Client: The site on this Natranaeroarchaeum glutaredoxin mixes nonpolar side chains with charged helix residues and a partly polar loop. How does one minibinder satisfy all that?

Target: MSDPSITVYRLQACPFCERVIRTLDDLDLDYRSRFVEPMHSDRNVVKRVSGKRSVPALVDERTGVTMSESANIVEYLEGMYGGDT

Starting binder: SRRRREKRYFKRRARDMKATFRKQARKARRKGLTELEKAYTKGIKAADKLLKEIDKADDDDDDDDELEREAMSKLETIFMNVMNALDAPDRNQ

Predicted structure:
């Protein structure tokens, strides 16, 4: 019974998404991937969650953060979970 | 060995991209979506070319930062070119 608190909305073969995934893996964080369709018009789930059809999008239920843009997400993850004191 | 690990990472990204675009091209073909099939096919060719370029760059390991930046930039360009073609305005057949 360990549901991850982090969900990443992503596309297959998306390098921007893979950057986020690599960061999550390097930080040893659990997460759930939700893959969306390539056509923008088919990304209703992401739009409902984040207000945009863009991927990657991250939802962190522990912190209440929802955000888009891979560079912003990487910065958030490293700042929130990077062990920096 | 970090340079060798980064090279392996980007080769894997290019291979996965090629495989994914191939699956999407077959899907588009089955649906009769010719322009989508073309977009994915162009992406497949570009990803294959990048994979070969990464393989060929296995001379000395001294320039690992530049190689990694170039590989990432090219992957991003290939992906965005395909995505932009998918989102092009409706084409009247």
């Amino acid at each position: 019974m360990s549901d991850p608190s982090i969900t990443v909305y992503r596309l297959q073969a998306c390098p921007f998404c893979e950057r986020v995934i690599r960061t999550l893996d390097d930080l040893d964080l659990d997460y759930r991937s939700r893959f969306v369709e390539p056509m923008h018009s088919d990304r209703n789930v992401v739009k409902r969650v984040s207000g945009k059809r863009s991927v990657p999008a991250l939802v962190d239920e522990r912190t209440g953060v929802t955000m888009s843009e891979s560079a912003n997400i990487v910065e958030y993850l490293e700042g929130m979970y990077g062990g920096d004191t | 060995s970090r340079r060798r690990r980064e090279k392996r990472y980007f080769k894997r990204r290019a291979r996965d991209m090629k495989a994914t675009f191939r699956k999407q091209a077959r899907k588009a073909r089955r649906k009769g979506l010719t322009e989508l099939e073309k977009a994915y096919t162009k992406g497949i060719k570009a990803a294959d070319k990048l994979l070969k370029e990464i393989d060929k760059a296995d001379d000395d390991d001294d320039d690992d930062d530049e190689l990694e930046r170039e590989a990432m930039s090219k992957l991003e360009t290939i992906f965005m070119n395909v995505m932009n073609a998918l989102d092009a305005p409706d084409r009247n057949q």

Consultant: It has to cover the greasy parts without leaving polar groups buried and unpartnered. All structures and binding effects here are computed, not measured. Each step changes the template, meaning the best binder so far.

Client: In what direction, if any, would phenylalanine 79 to valine with leucine 86 to isoleucine move binding?

Consultant: Sharply downward, by prediction. The binder's Phe79, on helix 3, covers the target's Leu11 and Ala13 through Phe16, while Leu86, in a loop, grazes target Pro38 and Met39. The variant has no reliable placement. Valine may be too small to replace the ring, though both changes are suspects.

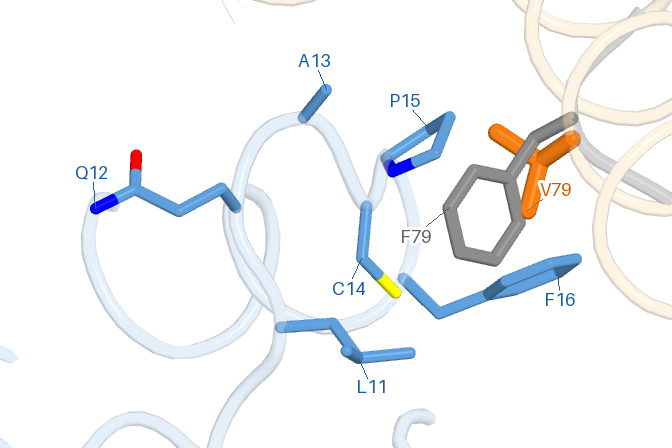
Phenylalanine 79 to valine, overlaid on the earlier pose by target Leu11 through Phe16, with the old side chain gray, the new orange and target residues blue. Only one of the repeated predictions is pictured each time, with dashes for its possible hydrogen bonds; the text counts only contacts that most of the models share.

Client: Up, down or flat after methionine 17 to arginine and threonine 20 to valine?

Consultant: Predicted far down. On helix 1, Met17 lies against target Ala13 and Pro15, and Thr20 against Gln12 and Ala13. No dependable pose remains, perhaps because arginine brings charge to a nonpolar patch.

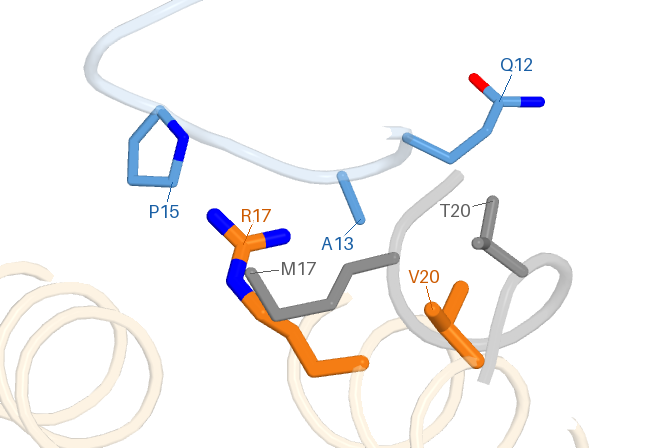
Methionine 17 to arginine and threonine 20 to valine, near target Gln12, Ala13 and Pro15.

Client: Sort tyrosine 9 to glutamine with methionine 17 to alanine: stronger, weaker or no change?

Consultant: Much weaker in the model. Tyr9, on helix 1, leans on target Arg22. Removing that ring and shortening Met17 plausibly strips away too much surface, and the docking becomes uncertain.

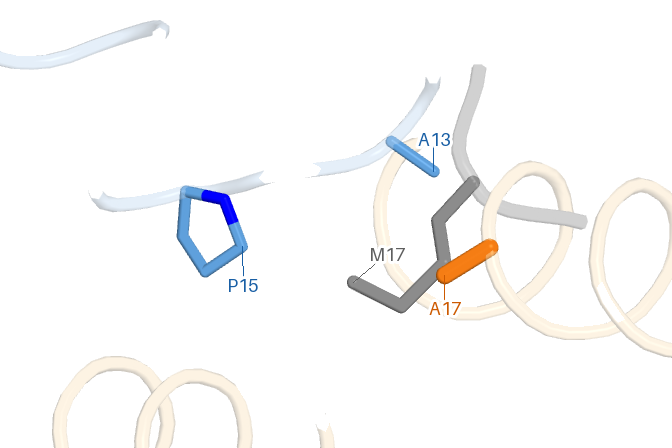
Methionine 17 to alanine, near target Ala13 and Pro15.

Client: Could you check whether tyrosine 9 to tryptophan with methionine 83 to aspartate gives the target a stronger partner?

Consultant: Yes, a stronger predicted partner. Trp9 spans target Glu18 as well as Arg22. Met83, on helix 3, only brushes target Leu11, Pro38 and Arg43, whereas Asp83 hydrogen-bonds to His40 and forms a salt bridge with Arg43. The binder's Asp87 also gains hydrogen bonds to the backbone of target His40 and Ser41. A broader ring and a complementary charge could both contribute, and both enter the template.

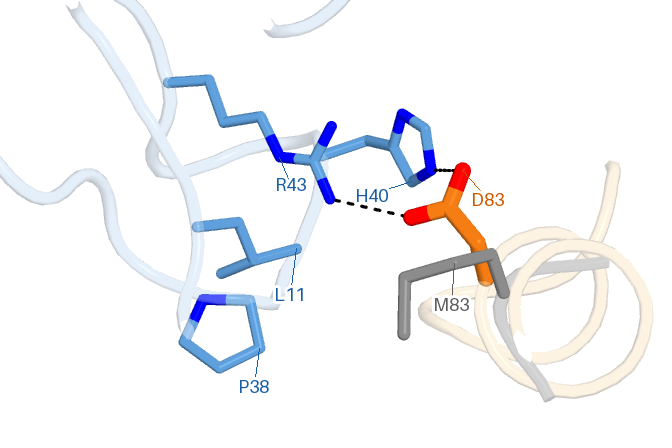
Methionine 83 to aspartate, near target His40 and Arg43.

Client: Does leucine 36 to phenylalanine with aspartate 87 to proline hurt or help?

Consultant: It is expected to hurt badly. Leu36, on helix 2, just reaches target Met39, and Asp87, in a loop, grips Met39 through Ser41. Neither replacement keeps a lasting contact, and binder Asp83 loses its bonds to His40. Proline has no carboxylate, which may unravel this network.

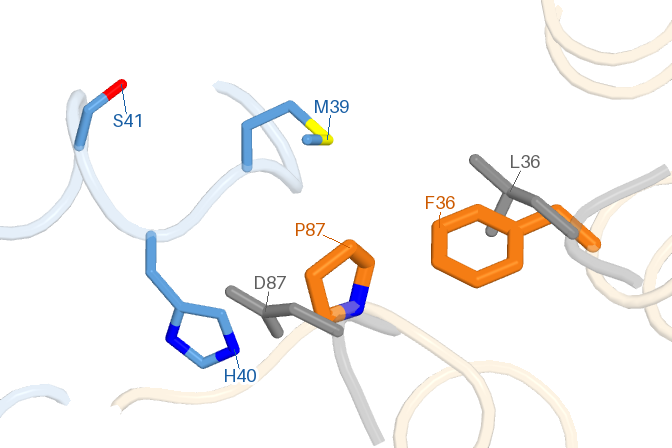
Aspartate 87 to proline and leucine 36 to phenylalanine, near target Met39, His40 and Ser41.

Client: Is glutamate 6 to alanine with glutamate 76 to methionine worse than the template?

Consultant: No, their predicted binding is comparable. Ala6 gives up helix 1's salt bridge to target Arg22, but binder Glu68 forms one instead. Met76, on helix 3, keeps target Phe16 and adds Pro15, which binder Met72 releases. These trades may cancel, and the template stays.

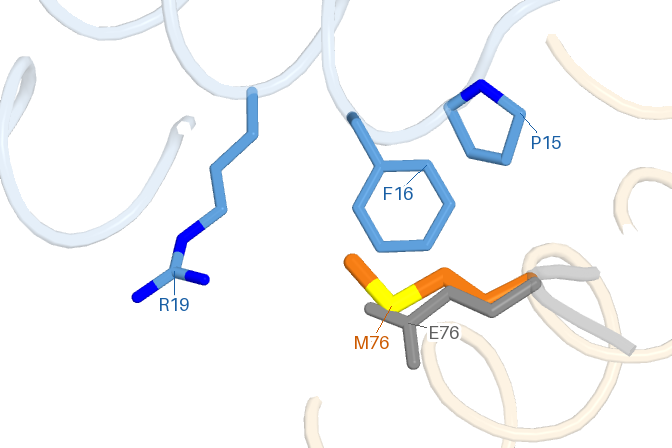
Glutamate 76 to methionine, near target Pro15 and Phe16.

Client: Which way would phenylalanine 79 to histidine with aspartate 83 to alanine move binding?

Consultant: Steeply downward in the prediction, with no trustworthy pose. Histidine is more polar than the ring covering target Pro15 and Phe16, and alanine cannot pair with target Arg43. Either could be responsible.

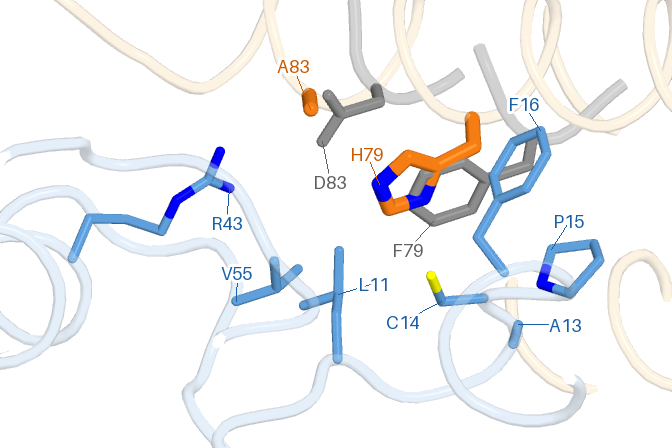
Phenylalanine 79 to histidine and aspartate 83 to alanine, near target Pro15, Phe16 and Arg43.

Client: Up, down or flat after aspartate 83 to leucine and aspartate 87 to phenylalanine?

Consultant: Well down, as modelled. Leu83 touches target Leu11 and Phe87 rests on Arg43, but the aspartates' hydrogen bonds and salt bridge disappear. Nonpolar contact seems a poor substitute along this loop.

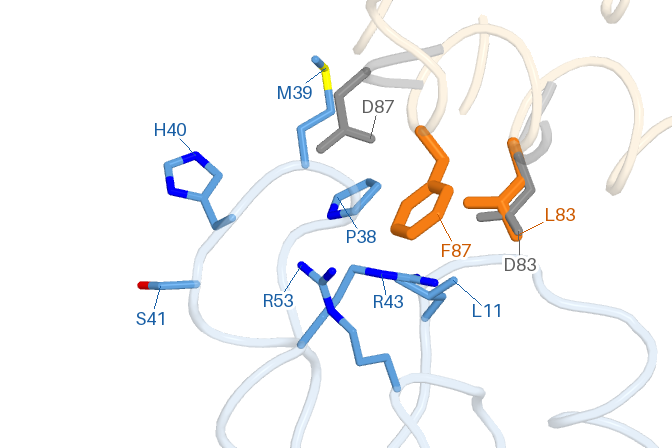
Aspartate 83 to leucine and aspartate 87 to phenylalanine, near target Leu11, His40, Ser41 and Arg43.

Client: Which bin takes tryptophan 9 to isoleucine with leucine 36 to lysine: stronger, weaker or unchanged?

Consultant: Far weaker, by computation, and without a settled pose. Isoleucine lacks the flat face that lies across target Glu18 and Arg22, while lysine puts charge near target Met39. Their effects cannot be separated.

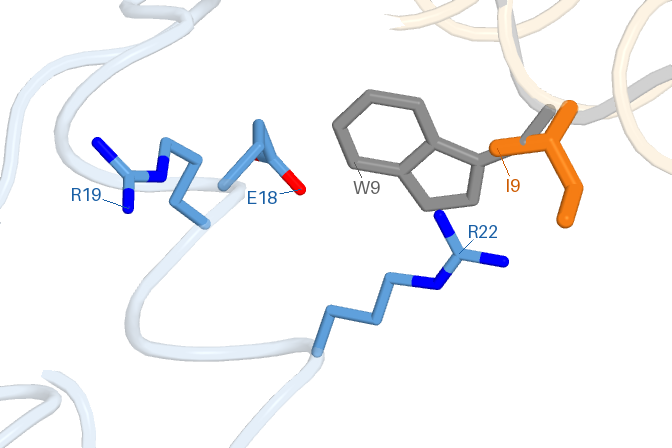
Tryptophan 9 to isoleucine, overlaid on the earlier pose by target Glu18, Arg19 and Arg22.

Client: Does tryptophan 9 to alanine with glutamate 76 to glutamine make a stronger partner?

Consultant: No, a much weaker predicted one, whose position is unclear. Glutamine is similar in shape to Glu76, which rests against target Phe16, so losing Trp9's ring is the likelier cause, though unproven.

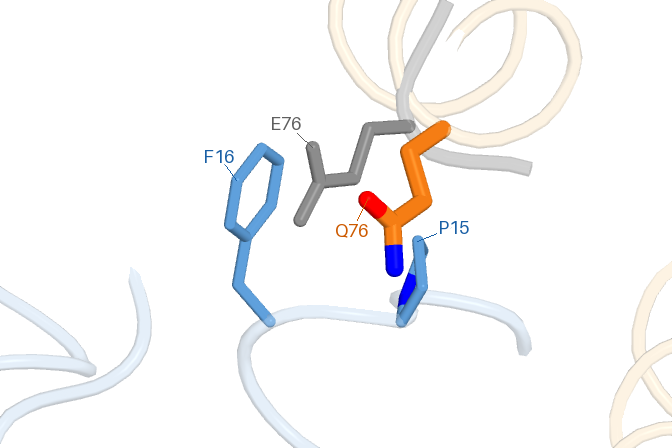
Glutamate 76 to glutamine, overlaid on the earlier pose by target Pro15 and Phe16.

Client: Say whether glutamate 6 to phenylalanine with aspartate 87 to glycine hurts or helps.

Consultant: It hurts greatly in the model. Phe6 merely skims target Arg22, with no salt bridge, and Gly87 hardly reaches target His40. Binder Leu86 gains a backbone hydrogen bond to His40 as Asp83 loses one, which apparently cannot make up for the missing carboxylates.

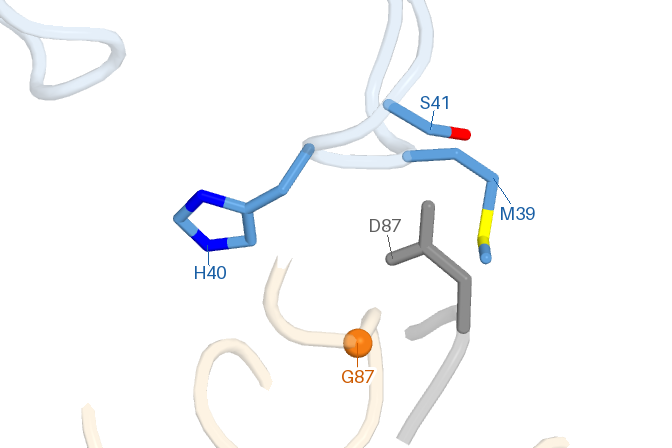
Aspartate 87 to glycine, near target Met39, His40 and Ser41.

Client: Is tyrosine 40 to tryptophan with leucine 86 to arginine worse at binding?

Consultant: Yes, predicted far worse, with no credible docking. The binder's Tyr40, on helix 2, grazes target Pro38, and Leu86 sits against it. Extra bulk or positive charge near target Arg43 might interfere, but the contacts don't settle it.

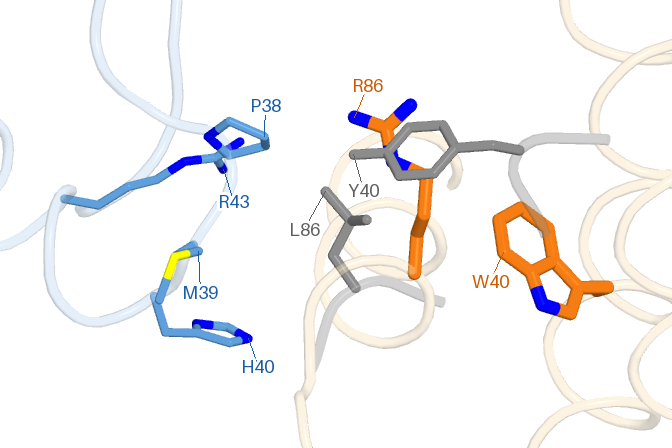
Leucine 86 to arginine and tyrosine 40 to tryptophan, near target Pro38 and Arg43.

Client: In what direction would glutamate 6 to aspartate with leucine 86 to serine move binding?

Consultant: Predicted binding stays about level. Asp6 preserves the bridge to target Arg22. Ser86 trades target Pro38 for Met39 and a backbone hydrogen bond with His40, which binder Pro89 now touches too. Leucine seems dispensable here, but the template is kept.

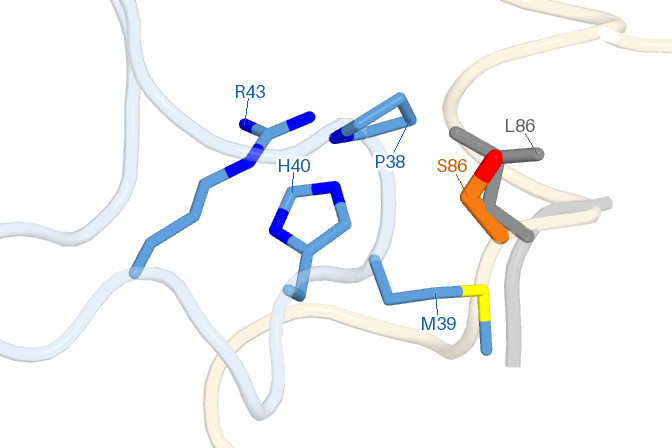
Leucine 86 to serine, near target Pro38, Met39 and His40.

Client: Up, down or flat after tryptophan 9 to phenylalanine and aspartate 83 to methionine?

Consultant: A long way down, by prediction. Phe9 holds no stable contact, and Met83 meets target Leu11 instead of His40 and Arg43. The binder shifts, gaining contacts around target Glu37 through Met39 but losing its Glu6 bridge to Arg22. A ring alone may not suffice at position 9, though Asp83 is also gone.

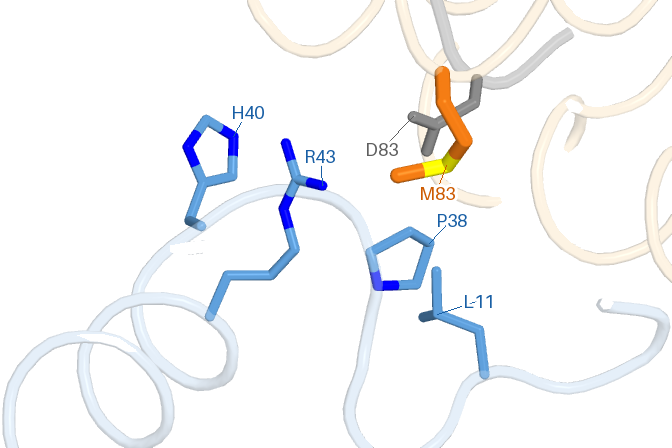
Aspartate 83 to methionine, near target Leu11, His40 and Arg43.

Client: Stronger, weaker or no change for glutamate 6 to tyrosine with arginine 13 to lysine?

Consultant: Much weaker, as computed. Tyr6 loses the bridge to target Arg22, while Lys13, on helix 1, keeps arginine's contact with target Glu18 and adds a salt bridge. Since the variant with Ala6 holds level, these contacts don't explain so large a drop.

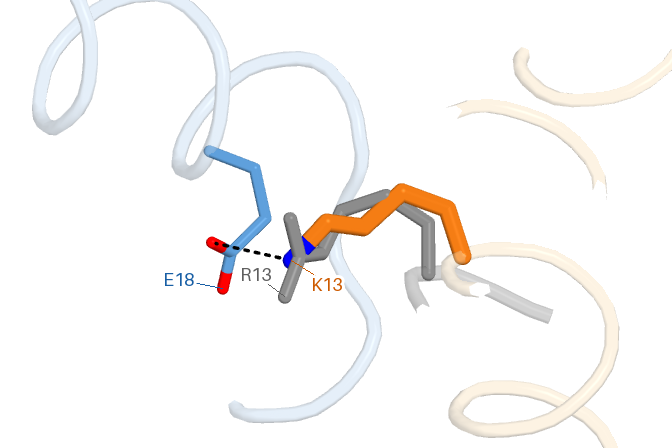
Arginine 13 to lysine, beside target Glu18.

Client: Could you check whether methionine 17 to leucine with glutamate 68 to aspartate gives a stronger partner?

Consultant: Yes, the model favors it, and both changes join the template. Leu17 sits against target Ala13, where Met17 meets Pro15. Position 68, on helix 3, has no persistent target contact either way. Leucine's less flexible nonpolar chain may fit better, but the contacts leave the gain unexplained.

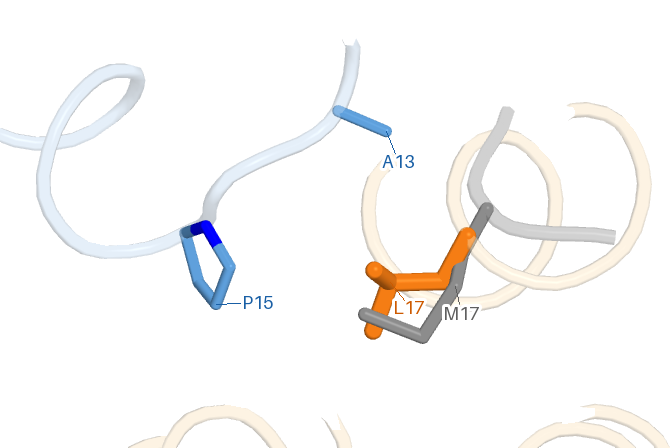
Methionine 17 to leucine, near target Ala13 and Pro15.

Client: Does tryptophan 9 to arginine with phenylalanine 79 to isoleucine hurt or help?

Consultant: It is predicted to hurt severely, leaving the pose unresolved. Trp9 now touches target Glu18, Arg19 and Arg22, and an arginine there could be repelled by the latter two. Isoleucine probably covers target Leu11 and Cys14 through Phe16 less well than phenylalanine.

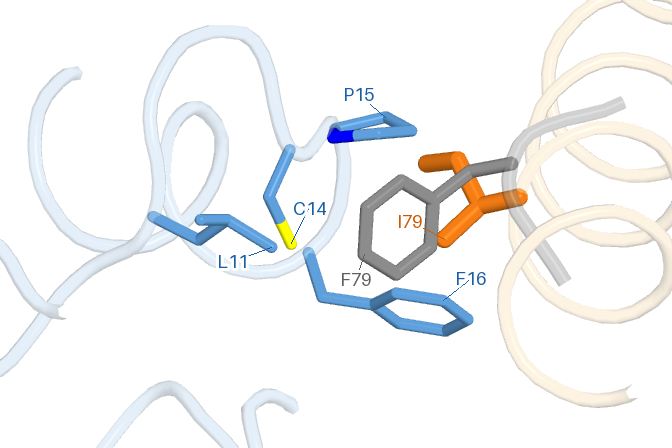
Phenylalanine 79 to isoleucine, overlaid on the earlier pose by target Leu11, Cys14, Pro15 and Phe16.

Client: Is threonine 20 to asparagine with methionine 72 to tyrosine worse than the template?

Consultant: No, they are comparable in the prediction. Asn20 keeps target Ala13 but drops Gln12. Tyr72, on helix 3, retains target Pro15, hydrogen-bonds to its backbone and reaches Arg19. Losses elsewhere, including binder Arg5's bridge to target Asp26, may offset that, so the template stands.

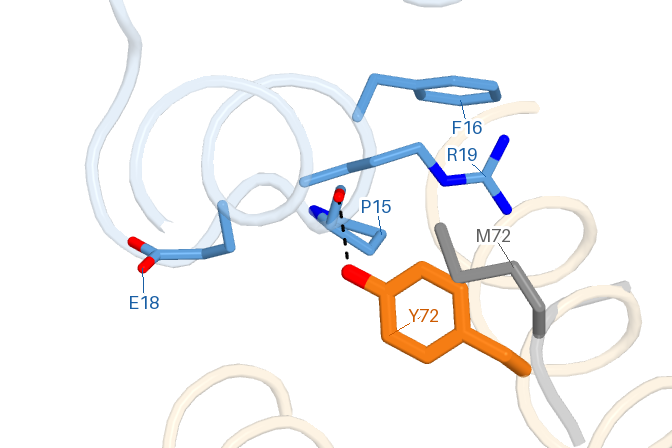
Methionine 72 to tyrosine, near target Pro15 and Arg19.

Client: Which design comes out best?

Consultant: The one carrying Trp9, Leu17, Asp68 and Asp83. It has a confidently modelled interface and far better predicted binding than the start.

Final binder: SRRRREKRWFKRRARDLKATFRKQARKARRKGLTELEKAYTKGIKAADKLLKEIDKADDDDDDDDELDREAMSKLETIFMNVDNALDAPDRNQ

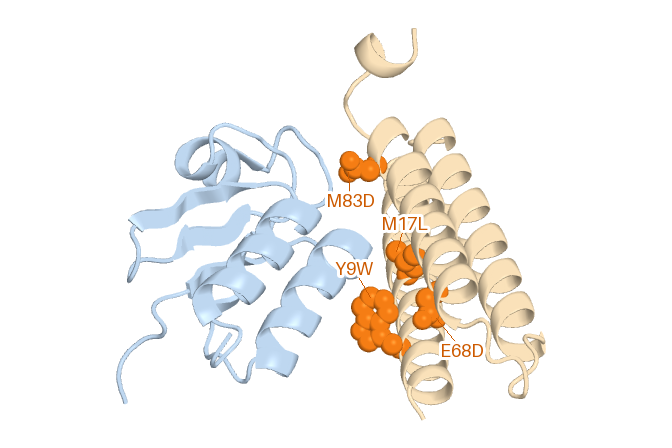
The whole final complex, with the target pale blue, the binder pale orange and side chains that differ from the start as orange spheres.

Client: So what does this target want?

Consultant: The predictions favor phenylalanine at binder position 79 over the target's patch around Pro15 and Phe16, with leucine at 17 against Ala13. They favor tryptophan at 9 across target Glu18, Arg19 and Arg22, and aspartates at 83 and 87 for target His40, Ser41 and Arg43. Binder positions 6, 20, 72, 76 and 86 tolerate some substitutions. Because the changes come in pairs, individual credit is inferred, but the predictions argue against smaller side chains at 9 or 79, arginine at 17 or 86, aromatics at 6, and nonpolar replacements for Asp83 or Asp87.